The surface this nanobody covers runs from a pair of helices and the tight turn between them, across a largely hydrophobic patch of beta strands, to a polar, partly charged loop. It belongs to fatty acid-binding protein-like 2, from decapod crustaceans.

Here is the target sequence: MVQFIGTYKHESDENLEEVFIKMGMGFLMRKLALRSKPTVEVEVDGDTWTITTKVVFSVEDDKLIQTPVENQGDRVMTSVRHFTSDGLIQTLTHTASGTVATRHYKRV

And here is our starting nanobody: QLQLVESGGGLVQAGGSMRLSCAASGTSLIYLGGWHRQAPGKQRELVAKINDEGTDYDDSVKGRFTISRDNTKNTVYLQMNSLKVEDTAVYYCAAQTVDNYFRAYWGQGTQVTVSS

The two are predicted to dock like this:
Amino acid sequence: MVQFIGTYKHESDENLEEVFIKMGMGFLMRKLALRSKPTVEVEVDGDTWTITTKVVFSVEDDKLIQTPVENQGDRVMTSVRHFTSDGLIQTLTHTASGTVATRHYKRV
Amino acid sequence: QLQLVESGGGLVQAGGSMRLSCAASGTSLIYLGGWHRQAPGKQRELVAKINDEGTDYDDSVKGRFTISRDNTKNTVYLQMNSLKVEDTAVYYCAAQTVDNYFRAYWGQGTQVTVSS
């Protein structure tokens, strides 16, 4: 049975660096972003779904805080989330190139 | 929230120079900065972009324009030399940030007019 509500901790990535390269991210920024271990929290209240992503960078620069916020800009990347019995798979597509990455999370 | 504040546009004589600035407010870390322009009746086009590995330019401005950044001020610059009437356009600053890499942020644009 698939359960949606919960906390999901980052486990692994596939092809994420290639997507970051296509997005124009340089080496230092890719190094920082690839060390990110985001936690996804899912809450449901009636018909309202809230997905919160919190990012902790485990690098020497412990002042870097990433906050996922809705913004007004043009979409650079799309995200589709697929919930499984024990986790969450996030598929990221770089809109302009079609390059695809996946991020895998385990339900805790 | 990231806001981009552009400055430096205006009227300049052909052959002259102008420097555009784009200051990002907030704490977001920019991984890709850029300048785009849109002339009347044309689509918006990339002029220059910069990341931590280097710069890239549209062929029409190579050798005349220089993009740069000041990491301590979170500011991206476009130095425009040897300006031509064809460079007349609205110039837009663009930024992509690590904290929200799903979207690009845009300034409101600044007019650059090059008179003969």
């Amino acid at each position: 049975m698939v359960q949606f509500i919960g906390t999901y901790k980052h486990e692994s990535d596939e092809n994420l660096e290639e997507v970051f390269i296509k997005m124009g991210m340089g080496f230092l920024m890719r190094k920082l972003a690839l060390r990110s271990k985001p936690t996804v929290e899912v809450e449901v209240d009636g018909d309202t779904w809230t997905i919160t992503t919190k990012v902790v960078f485990s690098v020497e620069d412990d002042k870097l805080i990433q906050t996922p916020v809705e913004n007004q800009g043009d979409r650079v990347m799309t995200s589709v989330r697929h919930f499984t019995s024990d986790g969450l798979i996030q598929t990221l597509t770089h809109t302009a190139s079609g390059t695809v990455a996946t991020r895998h999370y385990k339900r805790v | 929230q990231l806001q981009l504040v552009e400055s430096g546009g205006g009227l300049v004589q052909a052959g002259g120079s102008m420097r555009l600035s784009c200051a990002a407010s907030g704490t977001s870390l920019i991984y890709l900065g850029g300048w785009h322009r849109q002339a009347p009746g044309k689509q918006r086009e990339l002029v220059a972009k910069i990341n931590d590995e280097g710069t890239d330019y549209d062929d029409s401005v190579k050798g005349r324009f220089t993009i740069s950044r000041d990491n301590t001020k979170n500011t991206v610059y476009l130095q425009m030399n040897s300006l031509k009437v064809e460079d007349t356009a609205v110039y837009y600053c663009a930024a992509q940030t690590v904290d929200n890499y799903f979207r690009a942020y845009w300034g409101q644009g600044t007019q650059v007019t090059v008179s003969s």

Every structure and outcome I describe is computed, so take them as plausible predictions that no measurement has checked. Residues are numbered sequentially along each chain, not by an antibody scheme. Each variant makes one mutation in the best design so far, which I call the parent.

We begin in CDR3 with Y105F, where binding is expected to stay level with the parent. The binder's Tyr105 has no lasting contact with the target, whereas phenylalanine rests against Val69 and Gln72 in the target's loop. The hydroxyl seems dispensable, but the added contact brings no clear benefit, so we keep tyrosine.

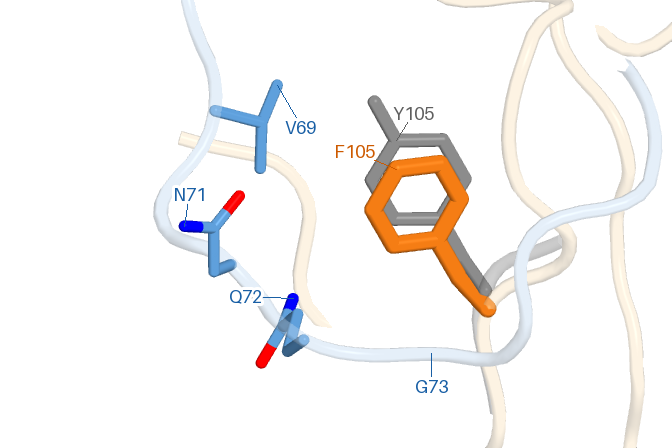
Y105F beside target Val69, Asn71, Gln72 and Gly73, with the old side chain in gray, the new one in orange and target residues in blue. Only one of the repeated predictions is pictured each time, with dashes for its possible hydrogen bonds; the description keeps to bonds found in a majority of the models.

At the same position, I read Y105T as a predicted loss for binding. With threonine, the nanobody cannot be placed reliably on the target. Since tyrosine has no steady partner there, lost contacts don't explain this; perhaps an aromatic ring helps CDR3 hold its shape.

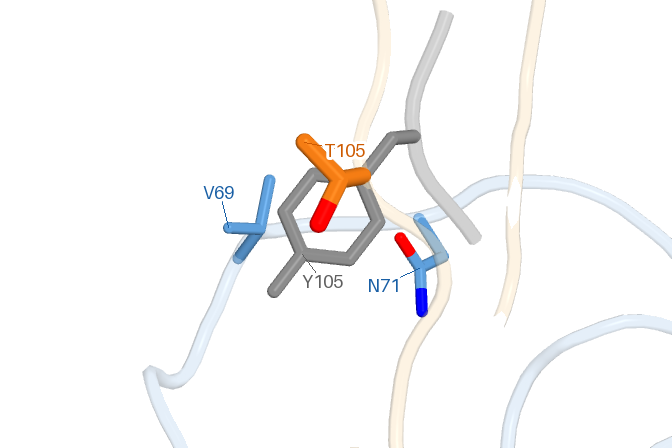
Y105T with target Val69 and Asn71.

Now to CDR2. Under D52I, predicted affinity moves sharply downward. The binder's Asp52 hydrogen-bonds to the backbone of target Gly26, Phe27, Leu28 and Met29, where a helix begins. The first turn of a helix exposes backbone NH groups, and a carboxylate is well suited to capping them. Isoleucine cannot do that, which probably explains why no dependable bound arrangement emerges.

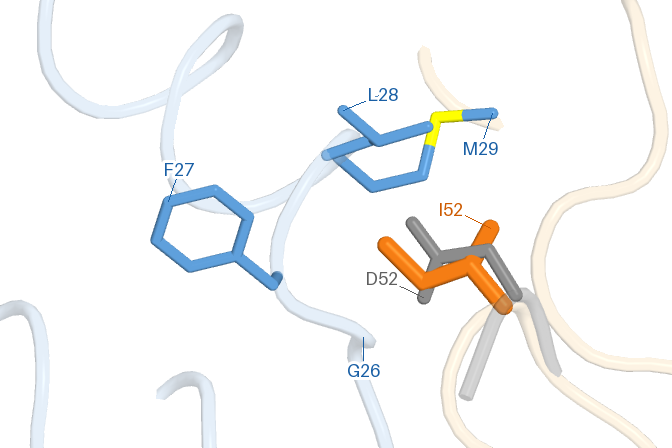
D52I laid onto the parent's pose, with target Gly26, Phe27, Leu28 and Met29.

With F102Y, in CDR3, binding is expected to be about the same as the parent's. The binder's Phe102 pairs its backbone with target Val76 and Met77, while its ring lies against Met77, Ser79 and Leu92. Tyrosine keeps most of this, giving up Ser79 and adding a hydrogen bond to target Gln90. Elsewhere, binder Gln96 loses its bond to the backbone of target Met23. It looks like an even trade, and phenylalanine stays.

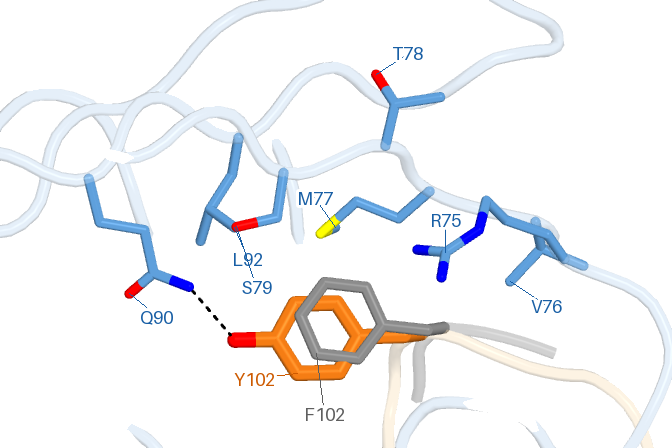
F102Y among target Val76, Met77, Ser79, Gln90 and Leu92.

The way I see it, N51R is a loss for modelled binding. The binder's Asn51, in CDR2, hydrogen-bonds to the backbone of target Gly24, in the turn between the helices. With arginine, the position of the whole nanobody becomes uncertain. I suspect a short amide fits this close approach, while a long, charged chain has nowhere comfortable to go.

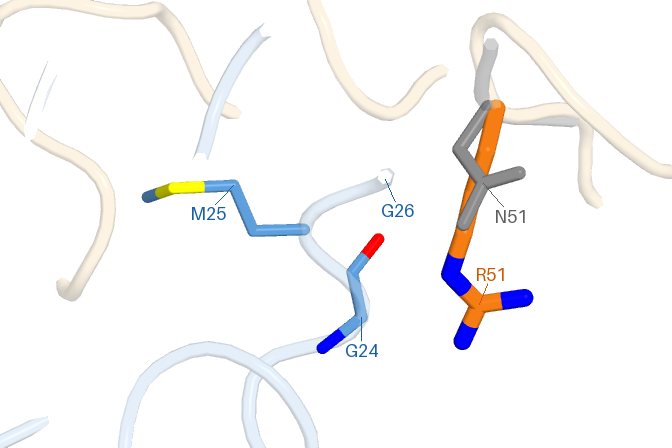
N51R laid onto the parent's pose, beside target Gly24, Met25 and Gly26.

Under D52L, computed affinity falls steeply. Leucine is close to aspartate in shape, yet its side chain cannot hydrogen-bond to the start of the target's helix, and no convincing complex results. Together with isoleucine, it suggests that this position depends on polar chemistry that hydrophobic bulk cannot replace.

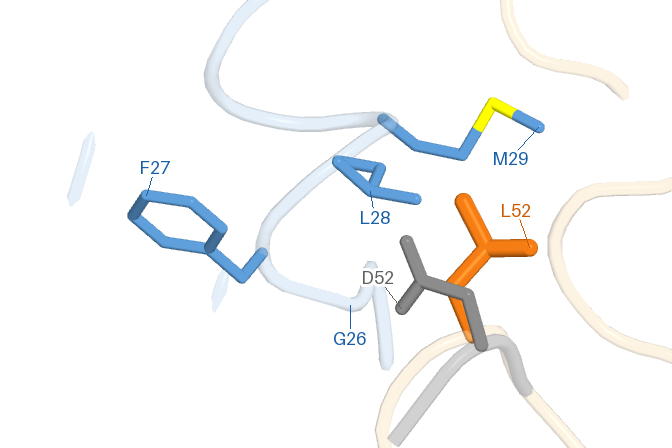
D52L laid onto the parent's pose, with target Gly26 through Met29.

Once we make L32Y, in CDR1, binding is expected to decrease. The binder's Leu32 only grazes target Met23 and Gly24, and the tyrosine variant has no well-defined placement. Such light contact explains little, though the larger ring may crowd the turn or disturb the nanobody's own loops.

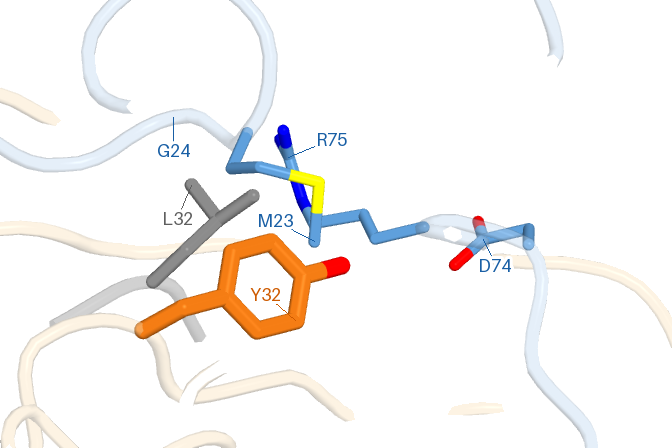
L32Y with target Met23, Gly24, Asp74 and Arg75.

Staying in CDR1, I take L29M to be a non-event for predicted binding. The binder's Leu29 sits against target Met29 and Leu64. Its replacement just brushes target Met29, and binder Tyr101 loses touch with target Phe20. The thinner contacts don't account for the level result. Our parent is still the starting design.

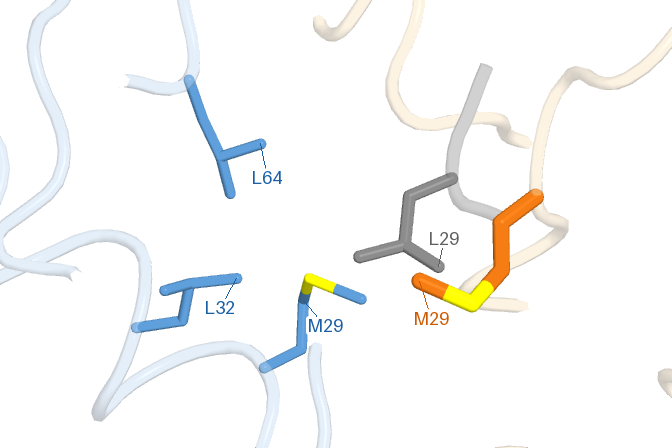
L29M near target Met29, Leu32 and Leu64.

Under Y31F, predicted affinity moves upward, and this variant becomes the parent. In this CDR1 position, either ring lies across target Met23, Gly24, Met25 and Met29. My inference is that a methionine-rich surface prefers a ring with no hydroxyl to pull out of water. The contacts alone don't show the benefit: binder Asp52 and Gln96 actually lose hydrogen bonds to the target backbone, at Phe27 and Met23 respectively.

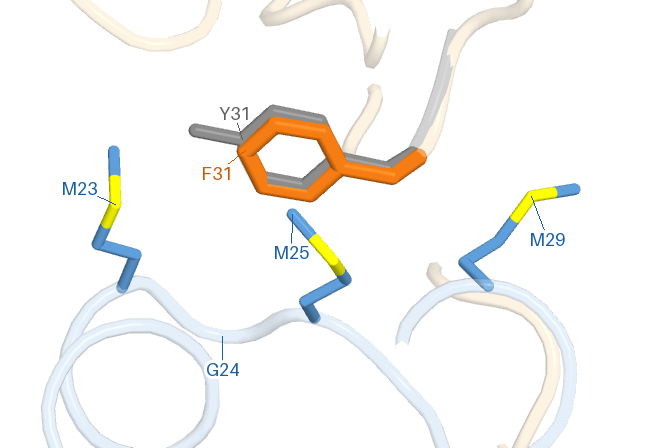
Y31F against target Met23, Gly24, Met25 and Met29.

Once L29I is added, binding is expected to increase. In the current parent, binder Leu29 touches only target Met29. Isoleucine also reaches target Leu32, Phe57 and Leu64, so branching nearer the backbone seems to suit this hydrophobic junction of helix and strands. Around it, binder Thr27 gains a backbone hydrogen bond to target Gln66, binder Asp99 meets target Phe57, and binder Asp52 recovers its bond to target Phe27. We carry Y31F/L29I forward.

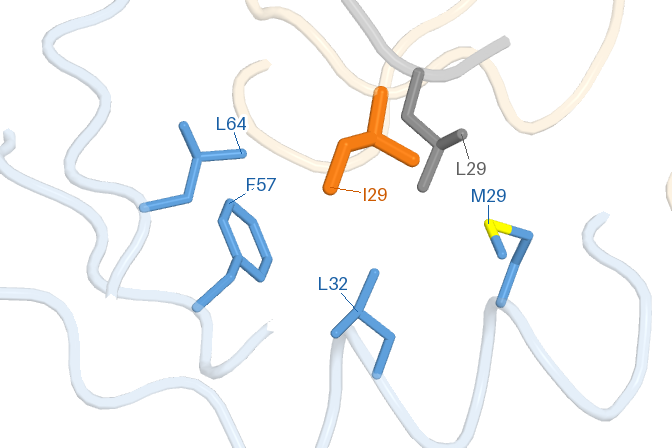
L29I with target Met29, Leu32, Phe57 and Leu64.

Back in CDR3, I see R103Q as a large predicted loss for binding. The binder's Arg103 stretches along target Gln72, Gly73 and Arg75, hydrogen-bonding to the backbone of Glu70 and Gly73. You might expect that removing a positive charge beside target Arg75 would help. But glutamine touches only target Asn71, and binder Thr27, Ile29 and Asp52 lose contacts too. Arginine's reach and hydrogen bonds apparently outweigh any repulsion.

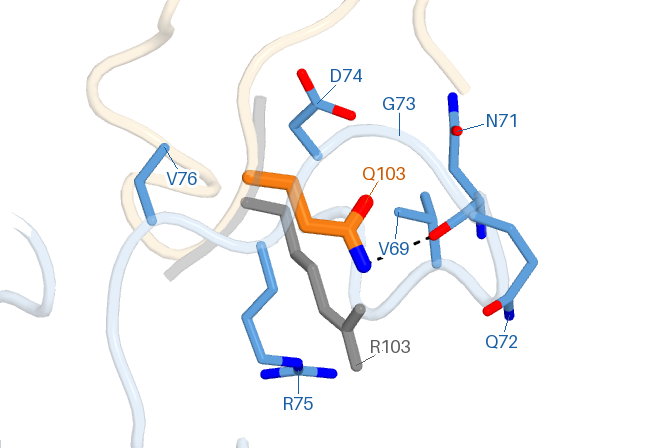
R103Q along the target loop, including Asn71, Gln72, Gly73, Asp74 and Arg75.

Under Y101P, modelled affinity drops a long way. The binder's Tyr101 nestles among target Phe20, Met23, Met77 and Leu92, and hydrogen-bonds to the target's own Arg103. With proline, no trustworthy binding geometry remains. Proline removes the aromatic ring and its hydroxyl while also constraining the backbone, and we cannot tell which matters most.

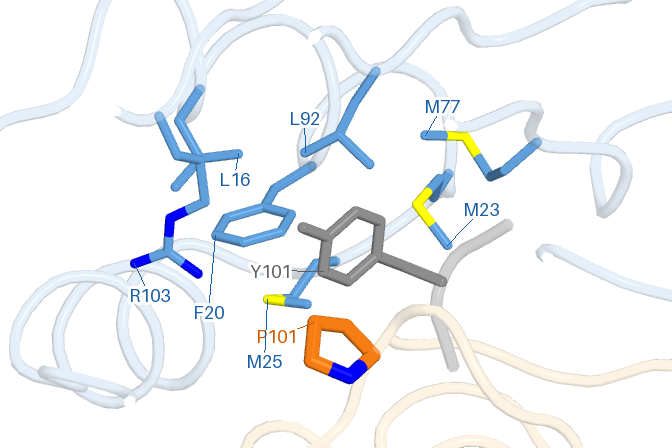
Y101P among target Phe20, Met23, Met77, Leu92 and Arg103.

With F102E, binding is expected to increase relative to the parent. Glutamate keeps the backbone pairing with target Val76 and still lies against Met77 and Leu92, although the Met77 backbone bond and the Ser79 contact go. Its carboxylate forms a salt bridge with target Arg75 and a hydrogen bond with Gln90. Other contacts shift both ways: binder Gln1 reaches target Val69, for instance, while binder Asp52, Asn100 and Arg103 lose bonds to the target backbone. A flexible chain with a polar tip plausibly suits this mixed surface. The parent is now Y31F/L29I/F102E.

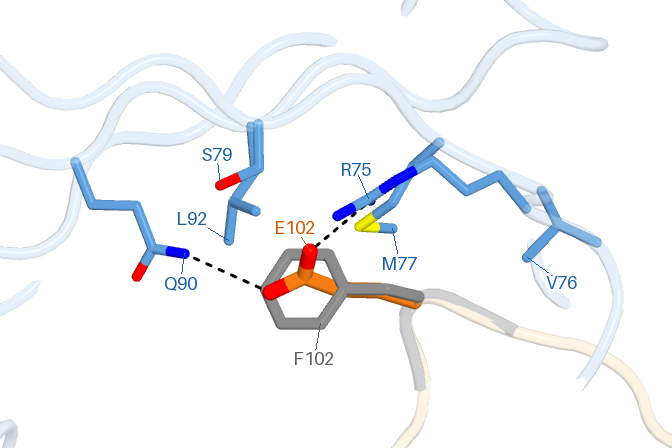
F102E with target Arg75, Val76, Met77, Gln90 and Leu92.

To my eye, D99A makes no real difference to predicted binding. The binder's Asp99 leans on target Phe57 and Gln66, and alanine does the same. Nearby, binder Tyr105 picks up target Gly73 while binder Arg103 lets go of target Asn71. The carboxylate seems to contribute little, and the parent stands.

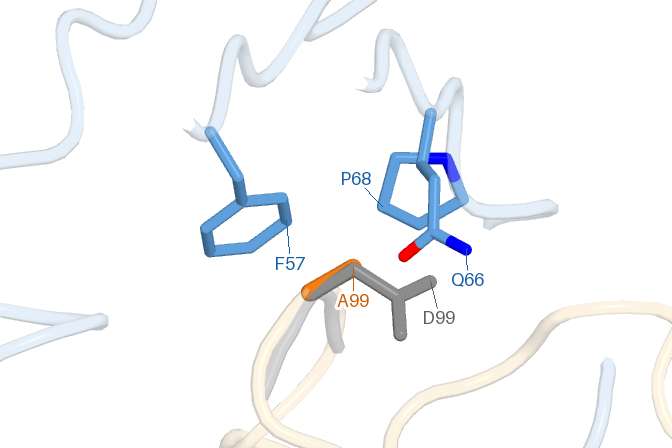
D99A beside target Phe57, Gln66 and Pro68.

Under E102Q, computed affinity hardly moves. Glutamine replaces the salt bridge to target Arg75 with a hydrogen bond, retains the contacts with Val76, Met77 and Leu92, and drops the bond to Gln90. So charge alone is unlikely to explain glutamate's advantage over phenylalanine. Nor is the Gln90 bond, which tyrosine also makes without benefit. The common feature appears to be a polar chain of this length engaging target Arg75. We keep glutamate.

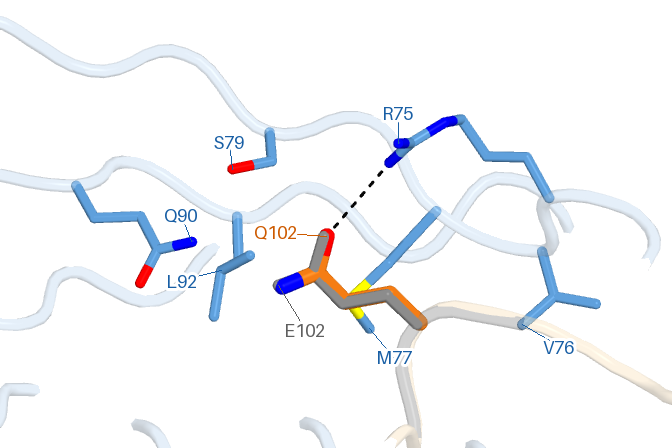
E102Q with target Arg75, Val76, Met77, Gln90 and Leu92.

When we consider S28M, in CDR1, binding is expected to stay level. The binder's Ser28 only skims target Gln66, and methionine finds no stable partner. Binder Ile29 and Tyr105 gain some contact elsewhere, while Gln1 loses some. This side chain probably lies outside the working interface, and serine remains.

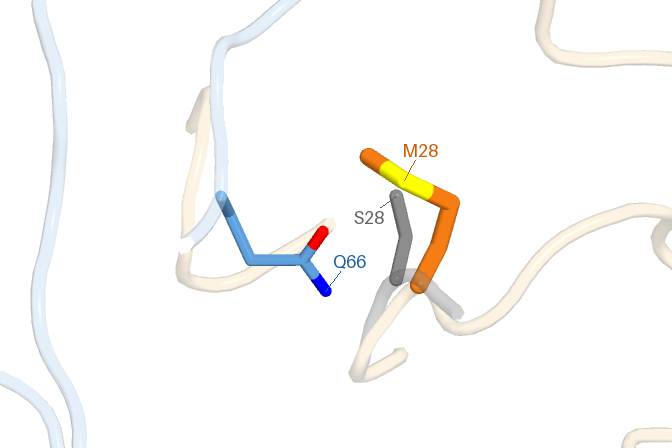
S28M near target Gln66.

The way I read it, Y105W is a heavy loss for predicted binding. In this parent, binder Tyr105 touches target Gln72. Tryptophan spreads over Asn71, Gln72 and Gly73, but binder Arg103 loses target Asn71, and binder Thr27 loses its backbone bond to target Gln66. The bigger ring may shift how the nanobody sits. Recalling phenylalanine and threonine in the earlier parent, I infer that a single aromatic ring is the size that fits.

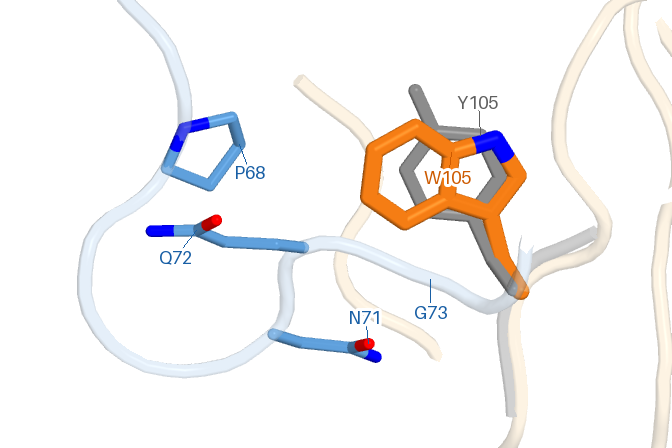
Y105W against target Pro68, Asn71, Gln72 and Gly73.

That leaves Y31F/L29I/F102E as the best design overall, with a confidently modelled interface and predicted binding far better than at the start.

Here is its sequence: QLQLVESGGGLVQAGGSMRLSCAASGTSIIFLGGWHRQAPGKQRELVAKINDEGTDYDDSVKGRFTISRDNTKNTVYLQMNSLKVEDTAVYYCAAQTVDNYERAYWGQGTQVTVSS

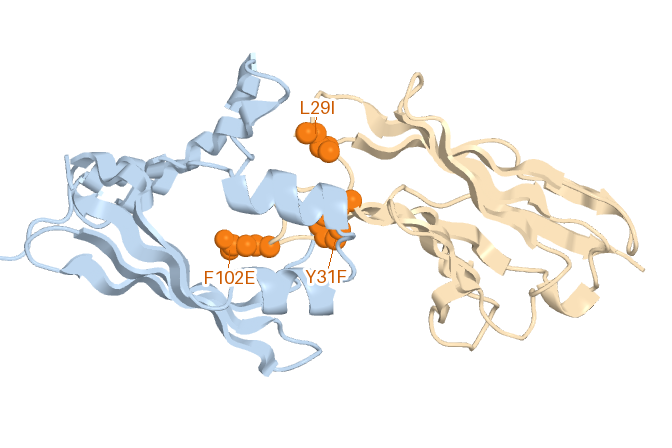
The whole final complex, with the target in pale blue, the binder in pale orange and the Y31F/L29I/F102E side chains as orange spheres.

So what does this target want from a binder? Around its helices, the predictions favor well-fitted hydrophobic side chains in CDR1: isoleucine at binder position 29, and phenylalanine at 31 against the target's methionines. For the exposed backbone of the turn and helix start, they favor short polar partners, the binder's Asn51 and Asp52. In CDR3, they favor Tyr101 between helix and strands, glutamate or glutamine at 102 facing target Arg75, Arg103 along the target's loop, and tyrosine or phenylalanine at 105. Binder positions 28 and 99 tolerate the mutations tried.

The same predictions warn against hydrophobic replacements at binder position 52, arginine at 51, tyrosine at 32, proline at 101, glutamine at 103, and either threonine or tryptophan at 105. Above all, they favor keeping hydrogen bonds to the target's backbone and matching each side chain's size and polarity to the patch it meets.